Side-chain replacements in an antibody Fv modelled against a bacterial cold shock domain-containing protein

The target is a cold shock domain-containing protein from Bacteria.

Target sequence: MTGTIKTLRTEKGFGFISDGAGQEYFFHQSAIYGEGIDKLREGDSVEFDLGAAGPKGPRAENVRRTST

Starting Fv, numbered sequentially along each chain (H: heavy, L: light; unprefixed residues are the target's): VH: QVQLQQPGAELVKPGASVKLSCKASGYTFTSFLINWVKQRPGQGLEWIGNVIPANGATNYNEKFKNKATLTVDTSSSTAYMQLSSLTSDDSAFYYCVRSVNTAFDYWGQGTLVTVSA VL: EIVMTQAAPSVPVTPGESVSISCRSSKSLLQDDGNIYLNWFLQRPGQSPQLLIYRVSNRFSGVPDRFSGSGSETAFTLRTSRVEAEDVGVYYCMQISEESITFGSGTKLELK

Here is the predicted structure of the unmutated complex.
């Protein structure tokens, strides 16, 4: 799946990815593939795998930046 | 024209199970969560759980984890809730509800489940 | 668990009045992301609930601008100005948190 980092709380170790339909996907810093959360910025294009369900919505796993 | 279509009523006997359907149309089924909500006649609303149609992942209210089972069939754009070991306390309206970014934006018309001997 | 309280079970109104409906939470709804996920629904007689307001103050598409929402952390208000006959029904608040999803008990808006 692809999306854009919408919200990034680096100090708390989490963020949200938005897709083209407006759905937001929660990710914890432990779900970032390869690079750490310090290498991500709001507005970055990412790929991710769909993870677990939560009360607020879906989680993202294996989050990785796709653009330069 | 987002729609969630549910059958109007189900009459079932105590101790049996029932499988409620929720057919989605007018949007991309795999892009939104489906939630289920219980409303007993003249009473408030209770969240039962949700499912992610794209991968079938579920999250349950602890009160319902041994009562309800949520599934999806993406080929027919249909969500299902099975209620097991039915008692009179299970007699209620049951709604399926689409959600995105915490907004419960479109509701089915509800299925009235009546548990009667 | 987070308990949502709507203290007024019903509110009688005359068409054209402005009315406010209150909802309180047993805990702060402020999430770690800085958002509060508090929604309002109207259930008209014989119908399923419909979304009016999401995230405290955002009107859902197609909802008349006479509806507005406000509040902070534990205390929330839905206001409708110039009440119309179609506004009759039961109003529910709902919170979403990492812990749970819970609804208020409902406030019935009815004509005098």
């Amino acid at each position: 799946m692809t999306g854009t980092i919408k919200t990034l709380r680096t100090e708390k170790g989490f963020g949200f990815i938005s897709d083209g339909a407006g759905q937001e996907y929660f990710f914890h810093q432990s779900a970032i593939y390869g690079e750490g959360i310090d290498k991500l910025r709001e507005g970055d294009s990412v790929e991710f795998d769909l993870g677990a369900a939560g009360p607020k919505g879906p989680r993202a796993e294996n989050v990785r930046r796709t653009s330069t | 024209q987002v729609q969630l279509q549910q059958p109007g009523a189900e009459l079932v006997k105590p101790g049996a199970s029932v499988k409620l359907s929720c057919k989605a149309s007018g949007y991309t089924f795999t892009s939104f969560l489906i939630n289920w909500v219980k409303q007993r006649p003249g009473q408030g609303l209770e969240w039962i759980g949700n499912v992610i149609p794209a991968n079938g992942a579920t999250n349950y209210n602890e009160k319902f984890k041994n009562k309800a089972t949520l599934t999806v069939d993406t080929s027919s754009s249909t969500a299902y809730m099975q209620l097991s070991s039915l008692t009179s306390d299970d007699s209620a309206f049951y709604y399926c509800v689409r959600s995105v970014n915490t907004a419960f934006d479109y509701w089915g018309q509800g299925t009235l489940v009546t548990v009667s001997a | 668990e987070i308990v949502m309280t709507q203290a007024a079970p019903s509110v009688p109104v005359t068409p054209g009045e402005s009315v406010s409906i209150s909802c309180r939470s047993s805990k702060s709804l402020l999430q770690d992301d800085g958002n509060i996920y508090l929604n309002w629904f109207l259930q008209r007689p014989g119908q399923s609930p419909q979304l009016l307001i999401y995230r405290v103050s955002n009107r859902f598409s197609g909802v008349p601008d006479r509806f507005s929402g406000s509040g902070s952390e534990t205390a929330f208000t839905l206001r409708t100005s110039r009440v119309e006959a179609e506004d009759v029904g039961v109003y529910y608040c709902m919170q979403i948190s990492e812990e749970s999803i819970t609804f208020g008990s409902g406030t019935k808006l009815e004509l005098k």

All structures and effects described here come from computation, and none has been measured experimentally.

The first variant, L:p.Ser100Pro, replaces a CDR-L3 serine that grazes Pro55. It underperforms the starting design greatly in silico, and no reliable complex emerges. Proline may force an unsuitable loop shape. The starting design remains the template, the best design so far, on which each variant is built.

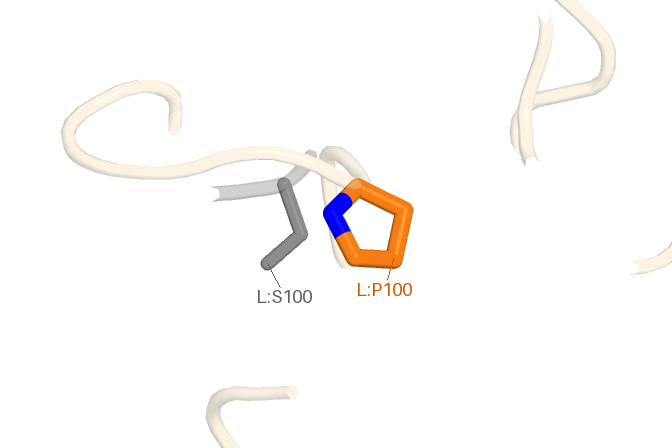
L:p.Ser100Pro laid onto the earlier pose, with no target residue near enough to draw; close-ups show old side chains gray, new ones orange and target residues blue. Only one of the repeated predictions is pictured each time, with dashes for its possible hydrogen bonds; some don't hold up in repeat predictions, and the text doesn't count them.

H:p.Asn59Phe alters a CDR-H2 residue lying against Ala53 and Gly54. It gives a predicted gain and becomes the template. The phenylalanine keeps both contacts and adds Pro55, which framework H:Trp47 now also meets. A flat, nonpolar ring probably suits this loop of exposed backbone and proline.

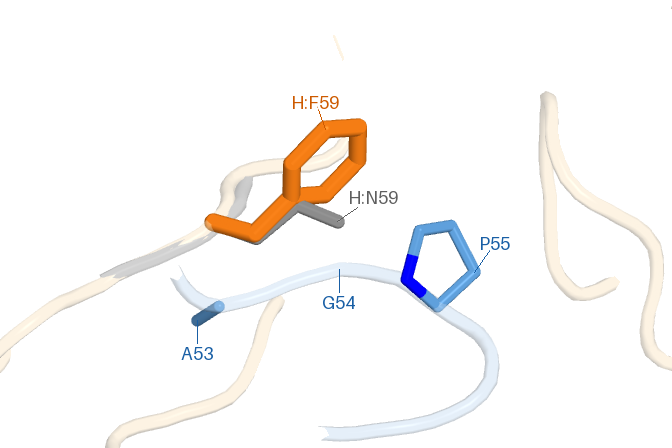
H:p.Asn59Phe with Ala53, Gly54 and Pro55.

In L:p.Tyr37Trp + L:p.Ile96Trp, the original CDR-L1 tyrosine rests on Lys56, and the CDR-L3 isoleucine on Pro55 and Lys56. The predicted loss is large, and the template stands. The complex cannot be modelled with confidence; two indoles may overcrowd the space around Lys56, although their effects are not separated.

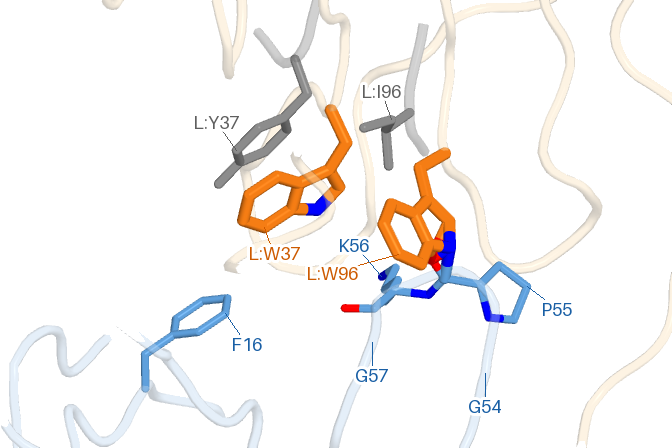
L:p.Tyr37Trp + L:p.Ile96Trp with Phe16 and Gly54 to Gly57.

H:p.Asn55His replaces a CDR-H2 asparagine that touches Leu50 and hydrogen-bonds to the backbone of Leu50 and Gly51. This variant underperforms markedly in silico and is dropped. Its placement on the target is uncertain, perhaps because the bulkier ring fits poorly beside this backbone.

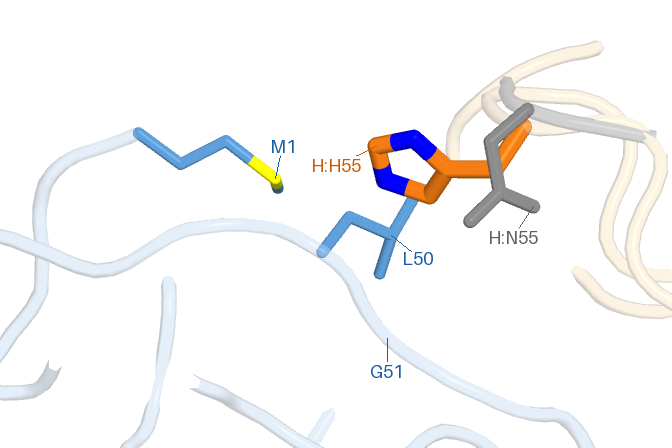
H:p.Asn55His laid onto the earlier pose, with Met1, Leu50 and Gly51.

L:p.Gly34Tyr adds a side chain in CDR-L1, where glycine only brushes Arg9. A large predicted gain makes this the template. The tyrosine lies against Lys12 and Phe14, plausibly covering an exposed aromatic ring and the lysine's hydrocarbon stem. The heavy chain also shifts: H:Ser31 hydrogen-bonds to Asp19, H:Asn50 to the Pro55 backbone, and H:Phe32 meets Ala21, while contacts with Leu50 and Pro58 diminish.

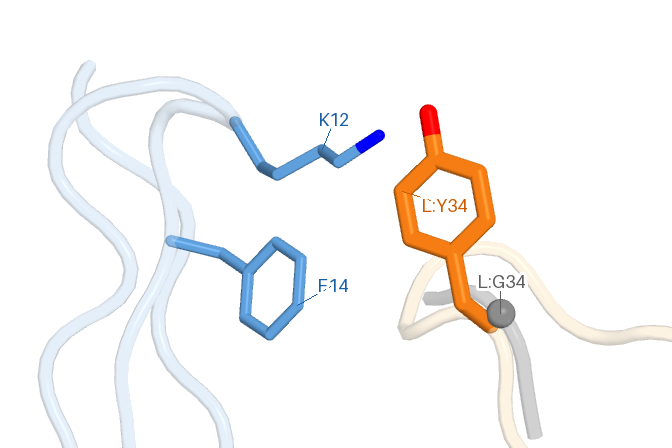
L:p.Gly34Tyr with Lys12 and Phe14, the old binder laid onto the new pose.

H:p.Asn55His recurs on this template, where the asparagine merely skims Leu50. The result is a large predicted loss, and the template is kept. Histidine reaches Met1 and Leu50, but H:Ser31, H:Phe32 and H:Asn101 lose contacts with Asp19, Ala21 and Gln23, respectively. The ring may displace the heavy chain.

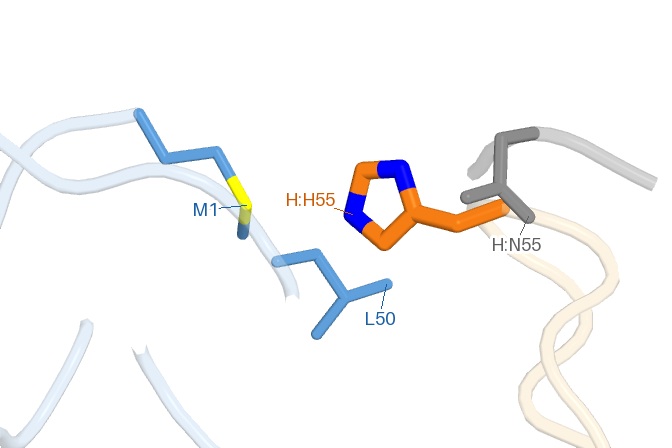
H:p.Asn55His with Met1 and Leu50.

L:p.Asn35Ser shortens a CDR-L1 residue in marginal contact with Phe16. Performance in silico is essentially unchanged, and the replacement is not retained. Serine makes no lasting contact and the H:Ser31 bond to Asp19 disappears, suggesting that neither interaction matters much.

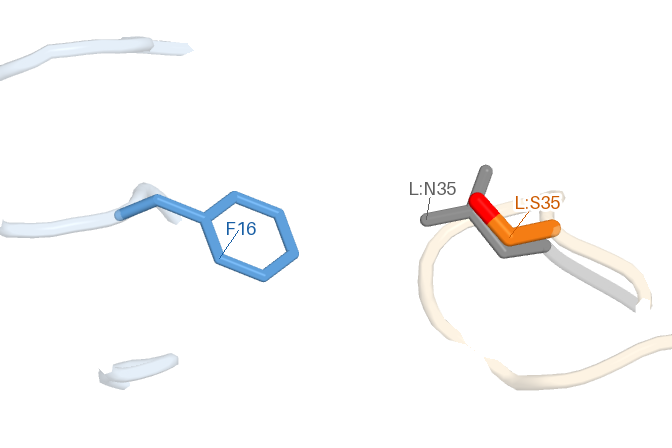
L:p.Asn35Ser with Phe16.

H:p.Phe32Ile + H:p.Val100Leu changes a CDR-H1 ring resting on Ala21 and Gly22 and a CDR-H3 valine grazing Gly22 and Gln23. The pair outperforms the template in silico and takes its place. Isoleucine has no persistent target contact, whereas leucine settles against Gln23; H:Thr102 and L:Gln31 lose contacts with Lys56. Leucine's longer reach may help, but neither replacement is tested alone.

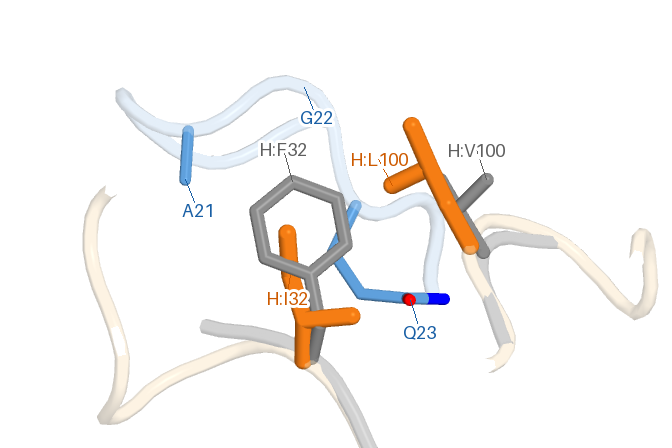
H:p.Phe32Ile + H:p.Val100Leu with Ala21, Gly22 and Gln23.

H:p.Ala57Met + L:p.Gln31Tyr enlarges residues in CDR-H2 and CDR-L1 that lightly touch Ala53 and Lys56, respectively. It underperforms severely in silico and is discarded. Methionine meets Ala52, and both the tyrosine and H:Thr102 meet Lys56. These added contacts do not explain the loss.

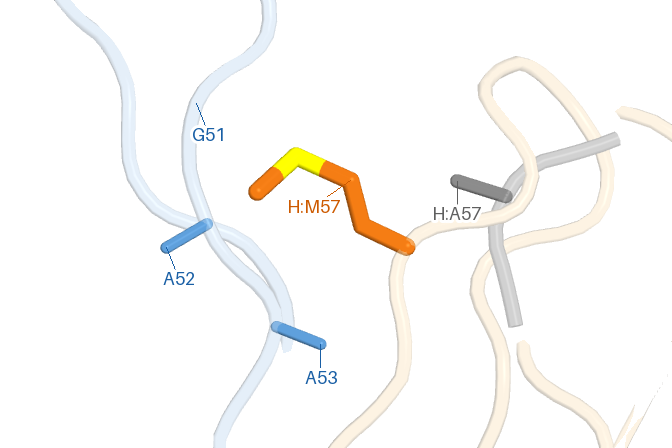
H:p.Ala57Met with Gly51, Ala52 and Ala53.

In H:p.Ala54Met + L:p.Asp33Trp, the CDR-H2 alanine borders Leu50, and the CDR-L1 aspartate lies against Phe14, Phe16 and Phe26. A large predicted loss leaves the template in place. Methionine reaches Met1 and Leu50, while tryptophan leaves the phenylalanines for Lys12, which L:Tyr34 no longer contacts. Hydrogen bonds from H:Asn50 to Pro55 and from the H:Asn101 backbone to Gln23 also vanish, suggesting that the added bulk shifts the Fv.

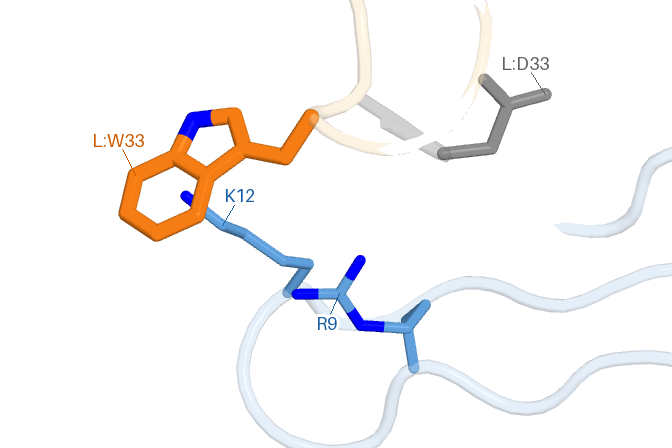
L:p.Asp33Trp with Arg9 and Lys12, the old binder laid onto the new pose.

H:p.Phe59Met replaces the ring covering Ala53, Gly54 and Pro55. The variant falls far below the template in silico and is not kept. Methionine touches the same residues, yet H:Trp47 leaves Pro55 and the same H:Asn50 and H:Asn101 bonds are lost. Ring shape, beyond hydrophobicity, seems to seat this loop.

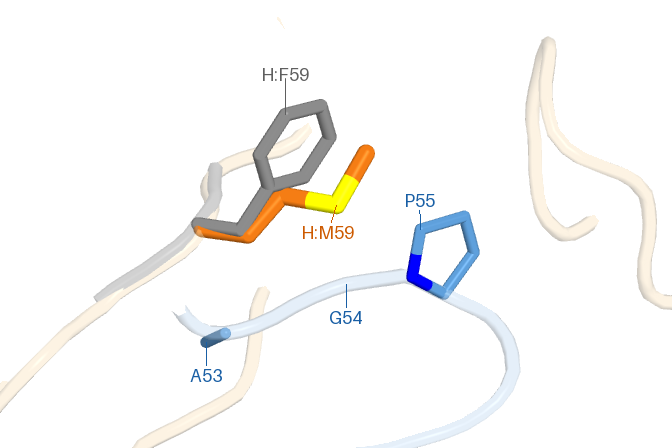
H:p.Phe59Met with Ala53, Gly54 and Pro55, the old binder laid onto the new pose.

H:p.Phe59Asn + L:p.Asp33Asn removes that ring and neutralizes the aspartate beside the target's phenylalanines. The predicted loss is again large, so the template stays. H:Asn59 and H:Trp47 both miss Pro55, and L:Asn33 retains only Phe16. Undoing the earlier gain probably contributes, leaving the role of the charge unresolved.

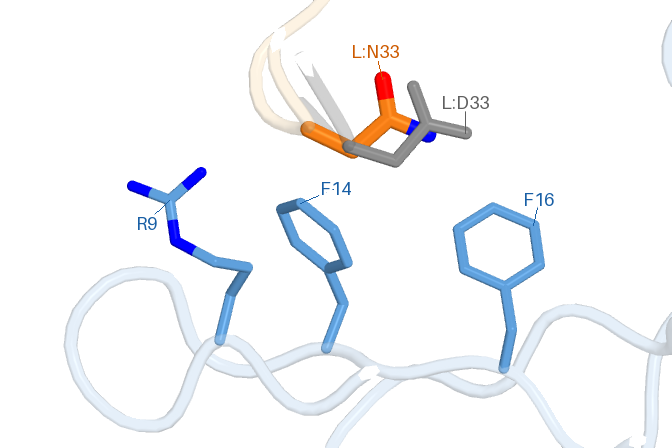
L:p.Asp33Asn with Arg9, Phe14 and Phe16, the old binder laid onto the new pose.

L:p.Asp32Asn + L:p.Ser97Ile alters a CDR-L1 residue skimming Phe14 and Arg59 and a CDR-L3 residue skimming Pro55 and Lys56. In silico it underperforms by a wide margin and is set aside. Both new side chains remain marginal, the asparagine near Lys12 and Phe14, while L:Asp33 loses Phe16. Less negative charge near basic residues, or crowding by isoleucine, could be responsible.

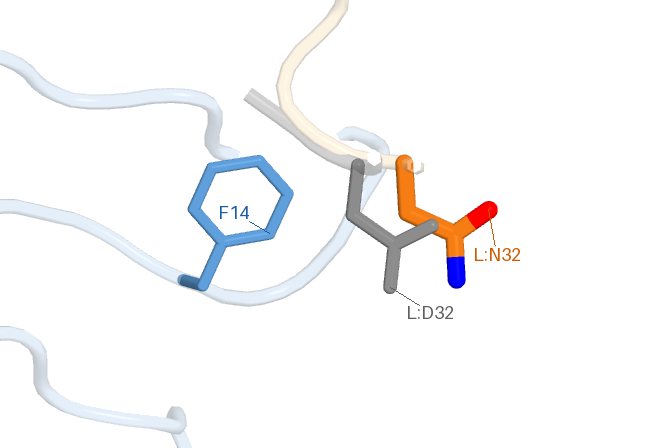
L:p.Asp32Asn with Phe14, the old binder laid onto the new pose.

H:p.Phe59Gln + H:p.Asn101Ser replaces the ring over Ala53 to Pro55 and a CDR-H3 asparagine that hydrogen-bonds to Gln23 and the backbone of Gly22 and Glu24. The template is kept after a large predicted loss. Glutamine preserves the ring's direct contacts but not the H:Trp47 contact with Pro55. Serine bonds only to Gly22, probably being too short to span this strand. Either change could contribute.

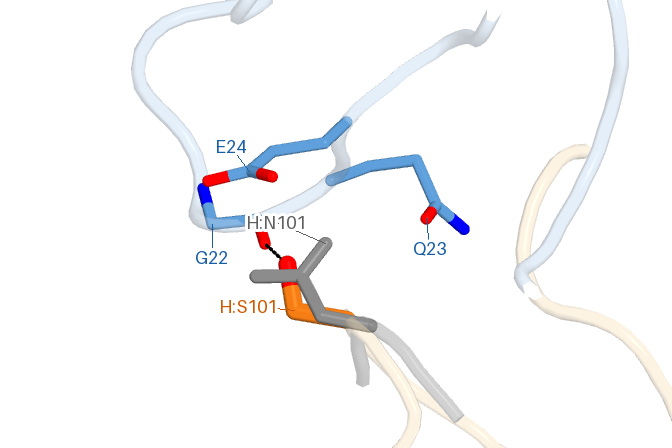
H:p.Asn101Ser with Gly22, Gln23 and Glu24.

H:p.Leu33Ile + L:p.Asp33Trp changes a CDR-H1 leucine on Gly57 and the aspartate on Phe14, Phe16 and Phe26. It underperforms strongly in silico and is not carried forward. Isoleucine adds Pro58, and tryptophan covers those phenylalanines and Lys56. However, L:Tyr34 loses Lys12, and the H:Asn50 bond to Pro55 and H:Asn101 backbone bond to Gln23 disappear, so local coverage may come at the expense of overall fit.

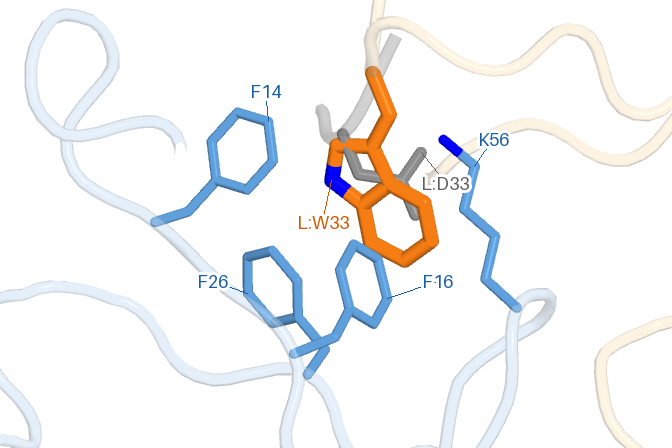
L:p.Asp33Trp with Phe14, Phe16, Phe26 and Lys56.

L:p.Asp33Ser changes only that aspartate beside the phenylalanines. A clear predicted loss follows, and the template is unchanged. Serine holds no stable contact, and L:Tyr34 again loses Lys12. Aspartate's size and charge may together position CDR-L1 on this aromatic patch, which is bordered by basic residues.

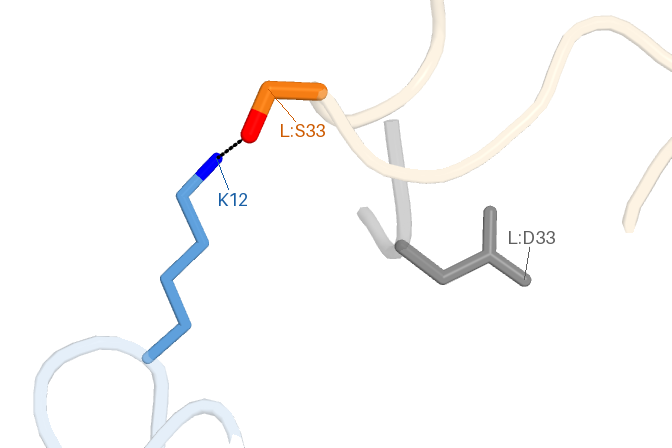
L:p.Asp33Ser with Lys12, the old binder laid onto the new pose.

H:p.Ala57Thr + H:p.Ser99Gly involves residues in CDR-H2 and CDR-H3 that graze Ala53 and Gln23, respectively. The predicted effect is neutral, and the template is retained. Both positions stay peripheral. A new salt bridge from L:Asp32 to Arg59 may offset lost contacts with Ala53, Pro55 and Gly57.

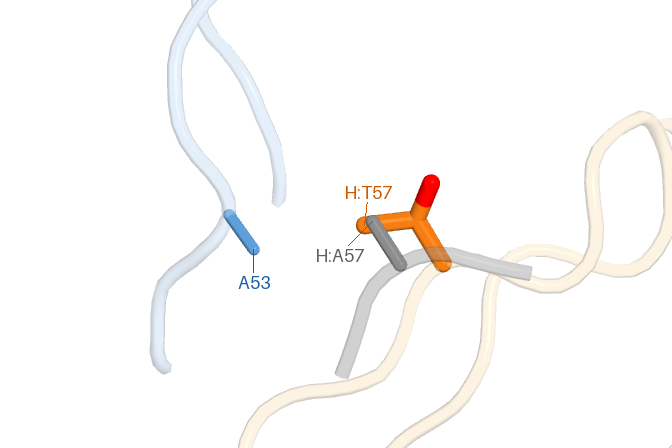
H:p.Ala57Thr with Ala53.

The best design overall carries H:p.Phe32Ile + H:p.Asn59Phe + H:p.Val100Leu + L:p.Gly34Tyr. It far outperforms the starting design in silico, with a confidently modelled interface.

Final sequence: VH: QVQLQQPGAELVKPGASVKLSCKASGYTFTSILINWVKQRPGQGLEWIGNVIPANGATFYNEKFKNKATLTVDTSSSTAYMQLSSLTSDDSAFYYCVRSLNTAFDYWGQGTLVTVSA VL: EIVMTQAAPSVPVTPGESVSISCRSSKSLLQDDYNIYLNWFLQRPGQSPQLLIYRVSNRFSGVPDRFSGSGSETAFTLRTSRVEAEDVGVYYCMQISEESITFGSGTKLELK

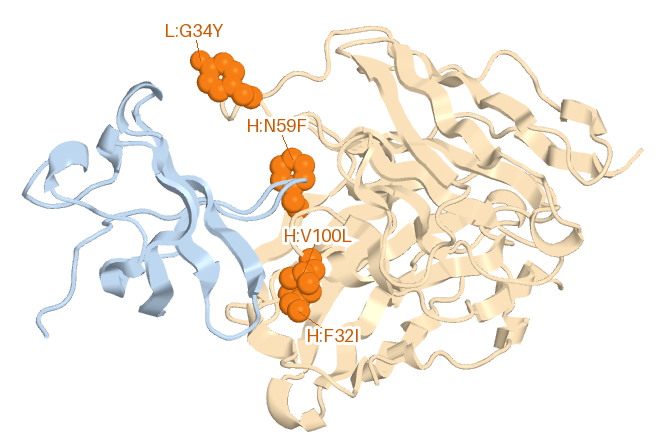
The final complex, with the target pale blue, the binder pale orange and side chains differing from the start as orange spheres.

The predictions favor a binder that engages three regions. At the Ala53 to Arg59 loop, they favor an aromatic H:Phe59 with H:Trp47 against Pro55, and H:Asn50 bonding to the backbone. L:Tyr37 and L:Ile96 flank Lys56, while acidic L:Glu98 pairs with Lys56 and Arg59. At the aromatic patch, they favor L:Tyr34 on Lys12 and Phe14, beside a compact, acidic L:Asp33. At the Gly22 to Glu24 strand, they favor the hydrogen-bonding amide of H:Asn101 and aliphatic H:Leu100, the latter tested only with H:Ile32.

The predictions disfavor proline at L:100, histidine at H:55, the nonaromatic residues tried at H:59, serine at L:33 and, in the combinations tried, tryptophan at L:33, L:37 or L:96. Small changes at L:35, H:57 and H:99 appear tolerated. Extra contacts alone bring no assured predicted gain, particularly when existing hydrogen bonds to Pro55 and Gln23 are lost.